Substitutions in a nanobody designed against the IS66 accessory protein TnpB

The target was the IS66 family insertion sequence element accessory protein TnpB from Alphaproteobacteria.

Target sequence: MIGSSHKVRVMVATRPIDFRTGHNSLAAMVQNELRKDPFTGTIFVFRARKADRMKLLYWDGTGLVMVYKRLEAHNFIWPAVKDGLMTMNAAQFDALFAGLDWRRLRPLQVAAPQGAE

Starting nanobody, numbered sequentially rather than by an antibody scheme: QVQLVESGGGSVQAGGSLRLSCAASGQTSSIKSMGWFRQAPGKEREGVAALSTDGSKAYYADSVKGRFTVSLDNAKNTVYLQMNSLKPEDTALYYCAASKYPVIFIGIRSFYDYWGQGTQVTVSA

Here is the predicted structure of the unmutated complex.
């Protein structure tokens, strides 16, 4: 069941960053470079140049949380490198975080009516 | 390195209650969250409830909010799911799961490193 958590916002920063960056520096990057508020509960996702590494940054209501994950055997499938952020729904993020191909998870949207093309 | 054992499943009539338990053993000090998922026949596994191991945050799927309560007994490393006002739609195999990651929101299956074998809940009309 995809979409029971449509209120969750996940934003993937599409350009690699230096993973030596700590909590406060990542929050400053979100504010200053991405022009977003890091304290709203939105989950910000970052990649390193090496595609096997991920950091998450989010505000949980009481603190700024950073999660680091490295895959042992393969790379995450990252969105194409573009300036800015890409929004993902929960199912796409679940797949990304697992190191799976989130691009095959098309939303189960109402299909266009017959002949709408 | 962590084992999860669910119990408390069974059959009940609609409107009834059940309490599921999930005991964690092994290297439990690394666990930062625990939760419950369920899988009905022919459907995908979905998140039901989750909480942080310090008990400060609990999250519920909209379909169970107000009817189900998740709780934790740190002394026994056991999480509970109290299920009240059960409906036939709640019939599913219920899984306990545990994670080294803090709870962010309900339903992100890839956050959970450890899974139990599941316990069946059947709610008859």
């Amino acid at each position: 069941m995809i979409g029971s958590s449509h209120k969750v916002r996940v934003m993937v920063a599409t350009r690699p960053i230096d993973f030596r960056t700590g909590h406060n520096s990542l929050a400053a990057m979100v504010q200053n470079e991405l022009r977003k508020d890091p304290f709203t509960g939105t989950i910000f996702v970052f990649r390193a140049r090496k595609a096997d590494r991920m950091k998450l940054l989010y505000w949980d209501g009481t603190g700024l949380v950073m999660v680091y994950k490295r895959l042992e055997a393969h790379n995450f499938i990252w969105p194409a490198v573009k300036d800015g952020l890409m929004t993902m729904n929960a199912a796409q993020f679940d797949a990304l975080f697992a190191g799976l191909d989130w691009r095959r998870l098309r939303p189960l949207q109402v299909a266009a009516p017959q002949g709408a093309e | 390195q962590v084992q999860l054992v669910e119990s408390g499943g069974g059959s009940v009539q609609a409107g009834g209650s059940l309490r599921l338990s999930c005991a964690a053993s092994g290297q439990t000090s690394s666990i930062k969250s625990m939760g419950w998922f369920r899988q009905a026949p022919g459907k995908e596994r979905e998140g039901v409830a989750a909480l942080s191991t310090d008990g400060s945050k609990a999250y519920y799927a909209d379909s169970v909010k107000g009817r189900f309560t998740v709780s934790l007994d740190n002394a026994k490393n056991t999480v509970y799911l109290q299920m009240n006002s059960l409906k036939p739609e709640d019939t599913a195999l219920y899984y306990c799961a545990a994670s080294k990651y803090p709870v962010i929101f309900i339903g992100i299956r890839s956050f959970y490193d450890y899974w139990g074998q599941g316990t069946q809940v059947t709610v008859s009309a």

All structures and effects on binding were computational predictions, not measurements.

(1) The binder substitution p.Val103Phe, in CDR3, ranked worse than the starting design, which served as the template. Val103 had only grazed target Tyr58, and the mutant could not be placed reliably on the target, so the cause remained unclear.

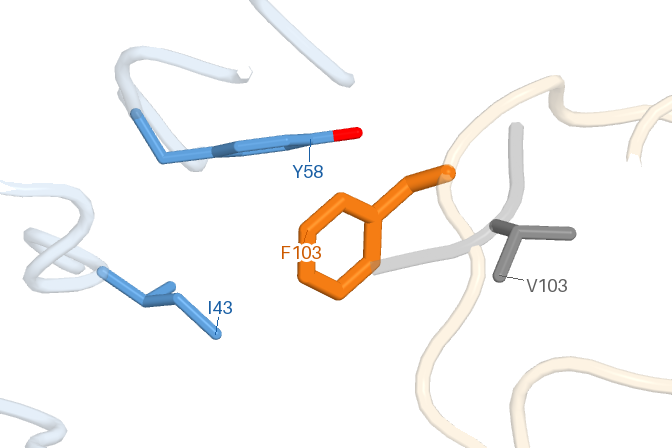
Binder p.Val103Phe overlaid on the template pose, with the old side chain in gray, the new one in orange, and target Ile43 and Tyr58 in blue. Throughout, dashed lines are the polar contacts of just the one model drawn; the discussion ignores those that don't recur across predictions.

(2) Predicted affinity decreased with p.Phe111Arg in CDR3. Phe111 had rested against the helical target residues Phe93 and Phe97, whereas the mutant had no dependable pose. A charged side chain was probably a poor match for this aromatic surface.

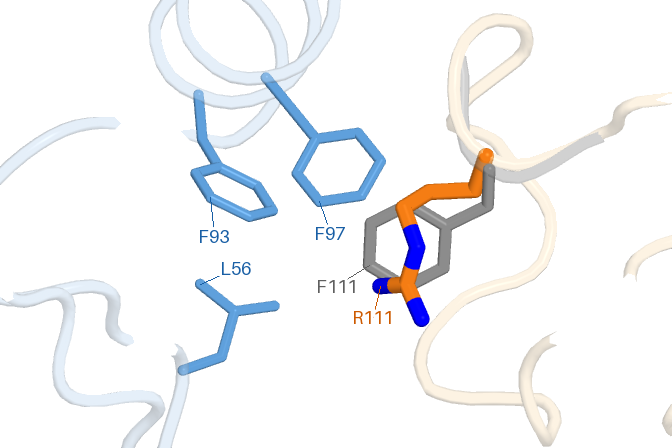
Binder p.Phe111Arg overlaid on the template pose, beside target Leu56, Phe93 and Phe97.

(3) The CDR3 substitution p.Pro102Tyr was predicted to be harmful. Pro102 had lightly touched Tyr58, Val65 and Val67 on the target's strands, and with tyrosine the binding mode became uncertain. Proline may have held the loop in a useful shape, or tyrosine may have been too large.

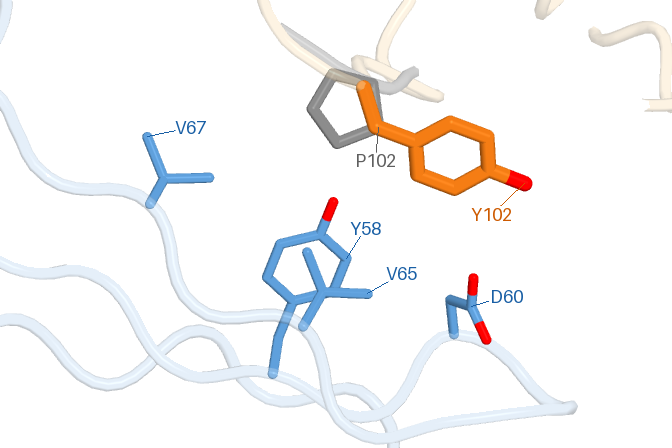
Binder p.Pro102Tyr on the template pose, with target Tyr58, Asp60, Val65 and Val67.

(4) In CDR2, p.Lys57Tyr had a negative predicted effect. Lys57 had formed a hydrogen bond to the backbone of target Asp60, which a stiff aromatic side chain might not reproduce. The mutant's placement was too uncertain to confirm this.

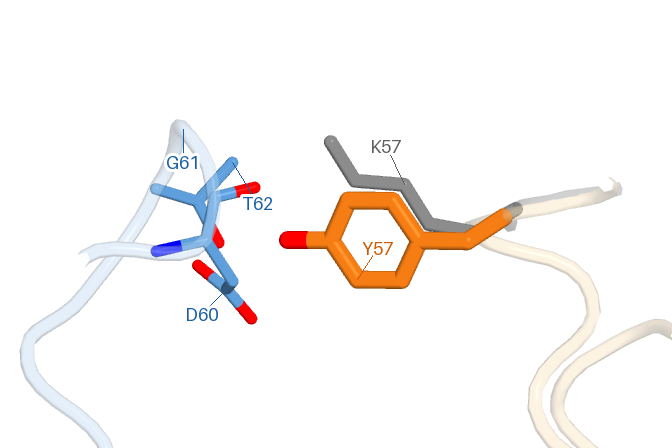
Binder p.Lys57Tyr on the template pose, near target Asp60, Gly61 and Thr62.

(5) With p.Val103Tyr, the modelled interface deteriorated. Valine's glancing contact with target Tyr58 gave way to a poorly defined complex. Since phenylalanine had fared similarly, ring bulk seemed a likelier cause than the hydroxyl group.

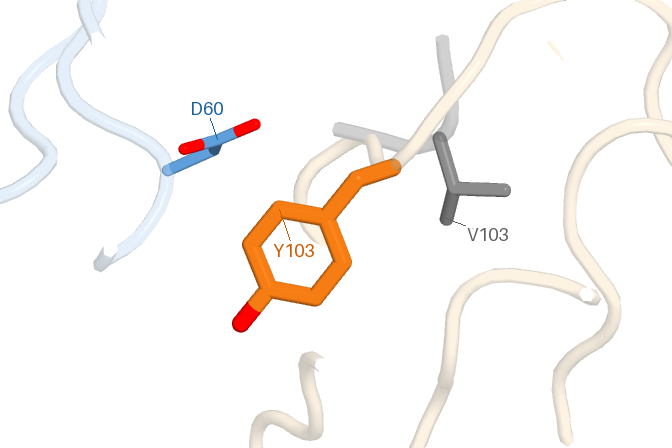
Binder p.Val103Tyr, shown with target Asp60.

(6) The CDR3 mutant p.Phe105Leu ranked worse than the template. Phe105 had lain against target Val8 and Ile43, but no reliable arrangement emerged with leucine. Hydrophobicity alone was apparently insufficient, suggesting that the ring's size or flatness mattered.

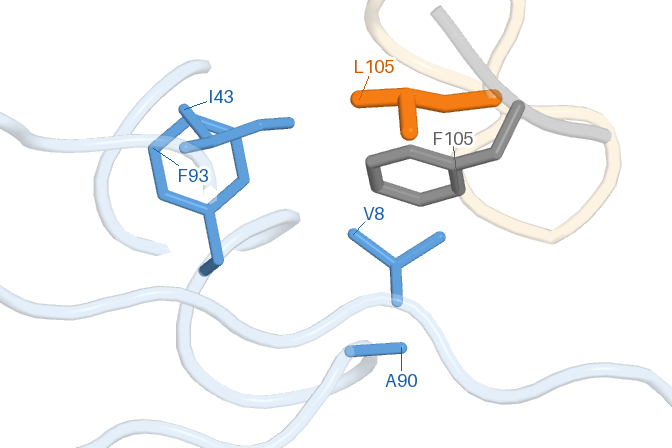
Binder p.Phe105Leu with target Val8, Ile43, Ala90 and Phe93.

(7) Introducing p.Pro102Phe decreased predicted affinity. Proline's light contacts with target Tyr58, Val65 and Val67 were again exchanged for an uncertain pose. Both aromatic replacements thus pointed to a preference for a compact or conformationally restricted residue.

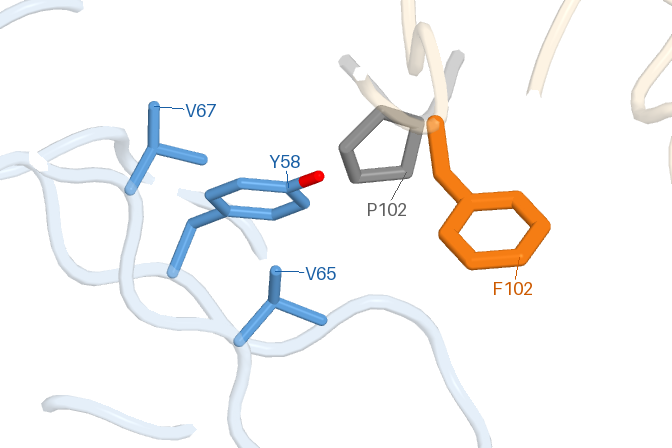
Binder p.Pro102Phe overlaid on the template pose, beside target Tyr58, Val65 and Val67.

(8) With p.Gly107Glu in CDR3, predicted affinity increased greatly, and this mutant became the template. Gly107 had scarcely reached target Asp94, whereas Glu107 lay against target Val8, and the binder shifted position. Binder Val103 and Phe105 now packed against target Tyr58, binder Phe111 reached target Ile43, and binder Ile104 lost its packing with Tyr58. The benefit may have come from this resettling of hydrophobic side chains more than from the charge, since no salt bridge to the glutamate appeared.

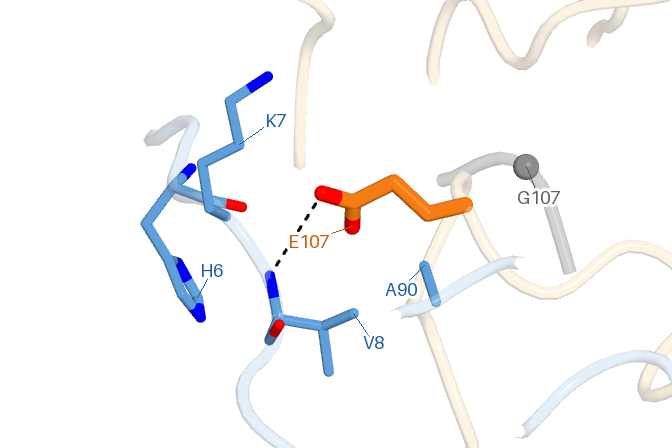
Binder p.Gly107Glu with target His6, Lys7, Val8 and Ala90.

(9) Repeated on the Glu107 template, p.Val103Phe again ranked worse. Valine had packed against target Tyr58, and phenylalanine kept that contact while also reaching target Leu56 and Val67. The contacts did not explain the decline, but they showed that wider packing need not improve a prediction.

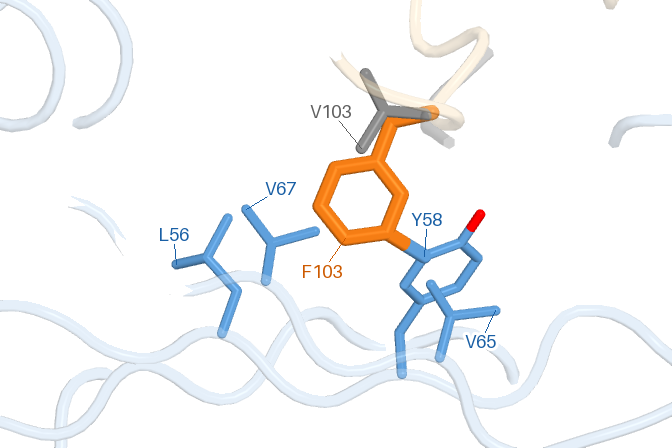
Binder p.Val103Phe with target Leu56, Tyr58, Val65 and Val67.

(10) The predicted effect of p.Ser110Met in CDR3 was strongly negative. Ser110 had sat against target Asp94 and Ala98, hydrogen bonding to Asp94 through both its backbone and its hydroxyl. The mutant had no trustworthy pose, plausibly because methionine lacks the hydroxyl and needs more room beside the helix.

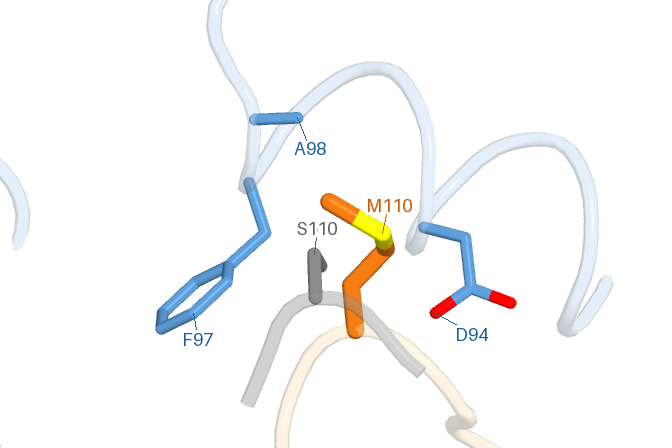
Binder p.Ser110Met beside target Asp94, Phe97 and Ala98.

(11) The modelled interface deteriorated sharply with p.Phe111Pro. In the template, Phe111 had bridged target Ile43 and Leu56 on the strands and Phe93 and Phe97 on the helix. The mutant could not be positioned with confidence. Proline probably could not fill this space and may also have distorted the loop.

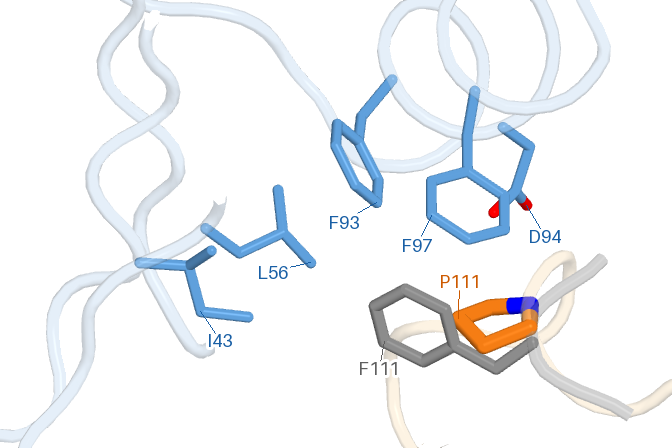
Binder p.Phe111Pro with target Ile43, Leu56, Phe93, Asp94 and Phe97.

(12) In CDR2, p.Asp54Gly was predicted to be helpful and joined Glu107 in the template. Neither aspartate nor glycine made a consistent contact with the target, so direct contacts offered no explanation. Removing a negative charge or freeing the backbone might have helped neighbouring binder residues settle near target Asp60.

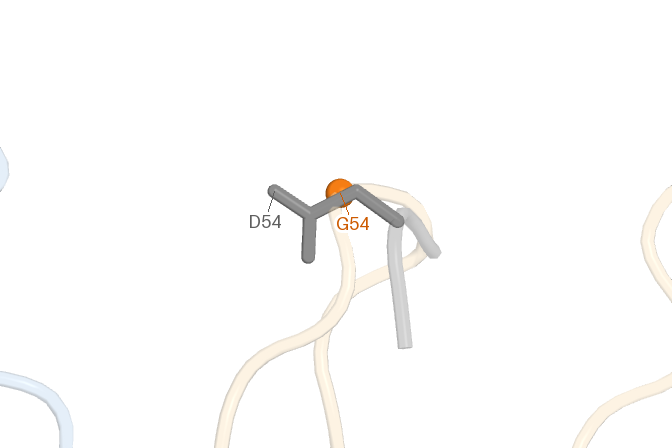
Binder p.Asp54Gly, with the earlier binder overlaid on the mutant's pose and no target residue near enough to draw.

(13) The p.Phe111Leu mutant ranked far worse than the new template. Of phenylalanine's target partners, Ile43, Leu56, Phe93 and Phe97, leucine retained only Phe97. Together with the arginine and proline results, this suggested that spanning the strands and helix took a large, nonpolar ring.

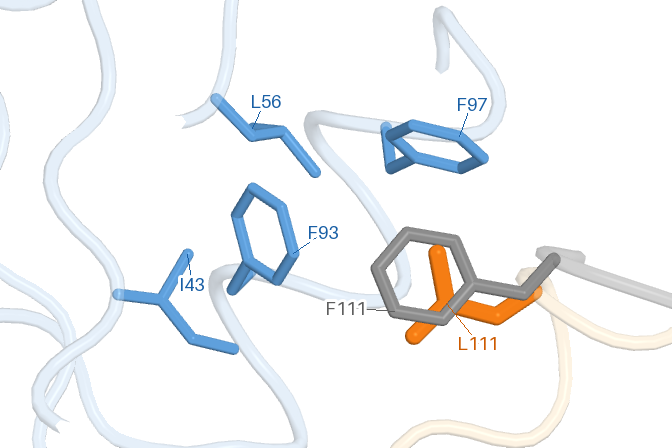
Binder p.Phe111Leu among target Ile43, Leu56, Phe93 and Phe97.

(14) Predicted affinity decreased steeply with p.Phe105Gly. Phe105 had covered target Val8, Ile43 and Tyr58, whereas glycine made no lasting contact. The pose changed, bringing binder Ile104 onto target Ile43 and Tyr58, while binder Pro102 lost its packing with target Val67 and binder Phe111 with target Phe93. The isoleucine apparently could not make up for the missing ring.

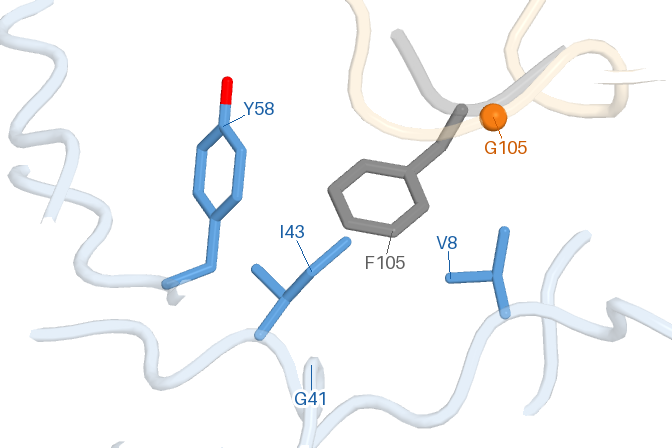
Binder p.Phe105Gly with target Val8, Gly41, Ile43 and Tyr58.

(15) The substitution p.Ser110Pro was predicted to be very harmful. Serine had hydrogen bonded to target Asp94 and rested on target Ala98, and the mutant yielded no well-defined complex. Proline has neither a hydroxyl nor a backbone amide hydrogen, so lost hydrogen bonding was a likely cause, as with methionine.

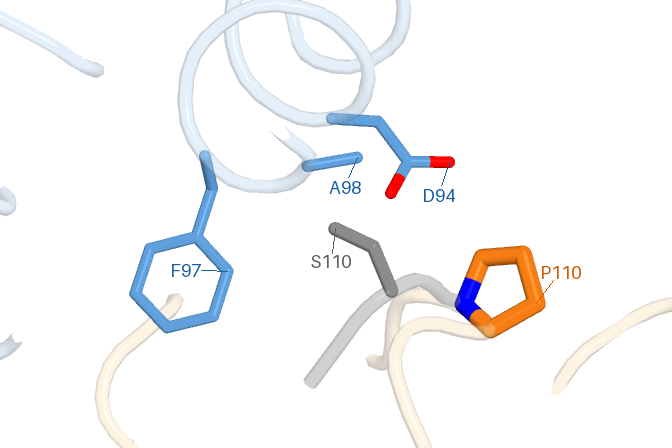
Binder p.Ser110Pro on the template pose, beside target Asp94, Phe97 and Ala98.

The best design overall was mutant 12, carrying p.Gly107Glu and p.Asp54Gly. It ranked far better than the starting nanobody, and its interface was modelled with confidence.

Final sequence: QVQLVESGGGSVQAGGSLRLSCAASGQTSSIKSMGWFRQAPGKEREGVAALSTGGSKAYYADSVKGRFTVSLDNAKNTVYLQMNSLKPEDTALYYCAASKYPVIFIEIRSFYDYWGQGTQVTVSA

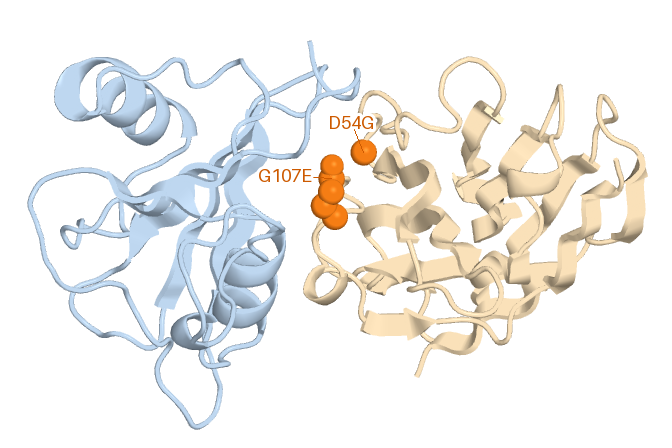
The whole final complex, with the target in pale blue, the binder in pale orange, and the substitutions p.Asp54Gly and p.Gly107Glu as orange spheres.

Taken together, the predictions favored a CDR3 that spread hydrophobic side chains across the target's strands and helix. Phenylalanine was preferred at binder position 105, against target Val8, Ile43 and Tyr58, and at 111, against target Ile43, Leu56, Phe93 and Phe97. A small hydrogen-bonding serine suited position 110, facing target Asp94, while compact proline and valine suited 102 and 103, near target Tyr58. Glutamate was favored over glycine at 107, beside target Val8, and glycine over aspartate at 54, despite its lack of steady contact.

Binder Gly55, Ser56 and Lys57 met the target loop from Asp60 to Thr62. Binder Tyr101, Ile104, Ile108 and Arg109 also made contacts, but their preferences were not tested. The predictions argued against aromatic residues at binder positions 57, 102 and 103, methionine or proline at 110, and giving up the ring at 105 or 111, even for leucine.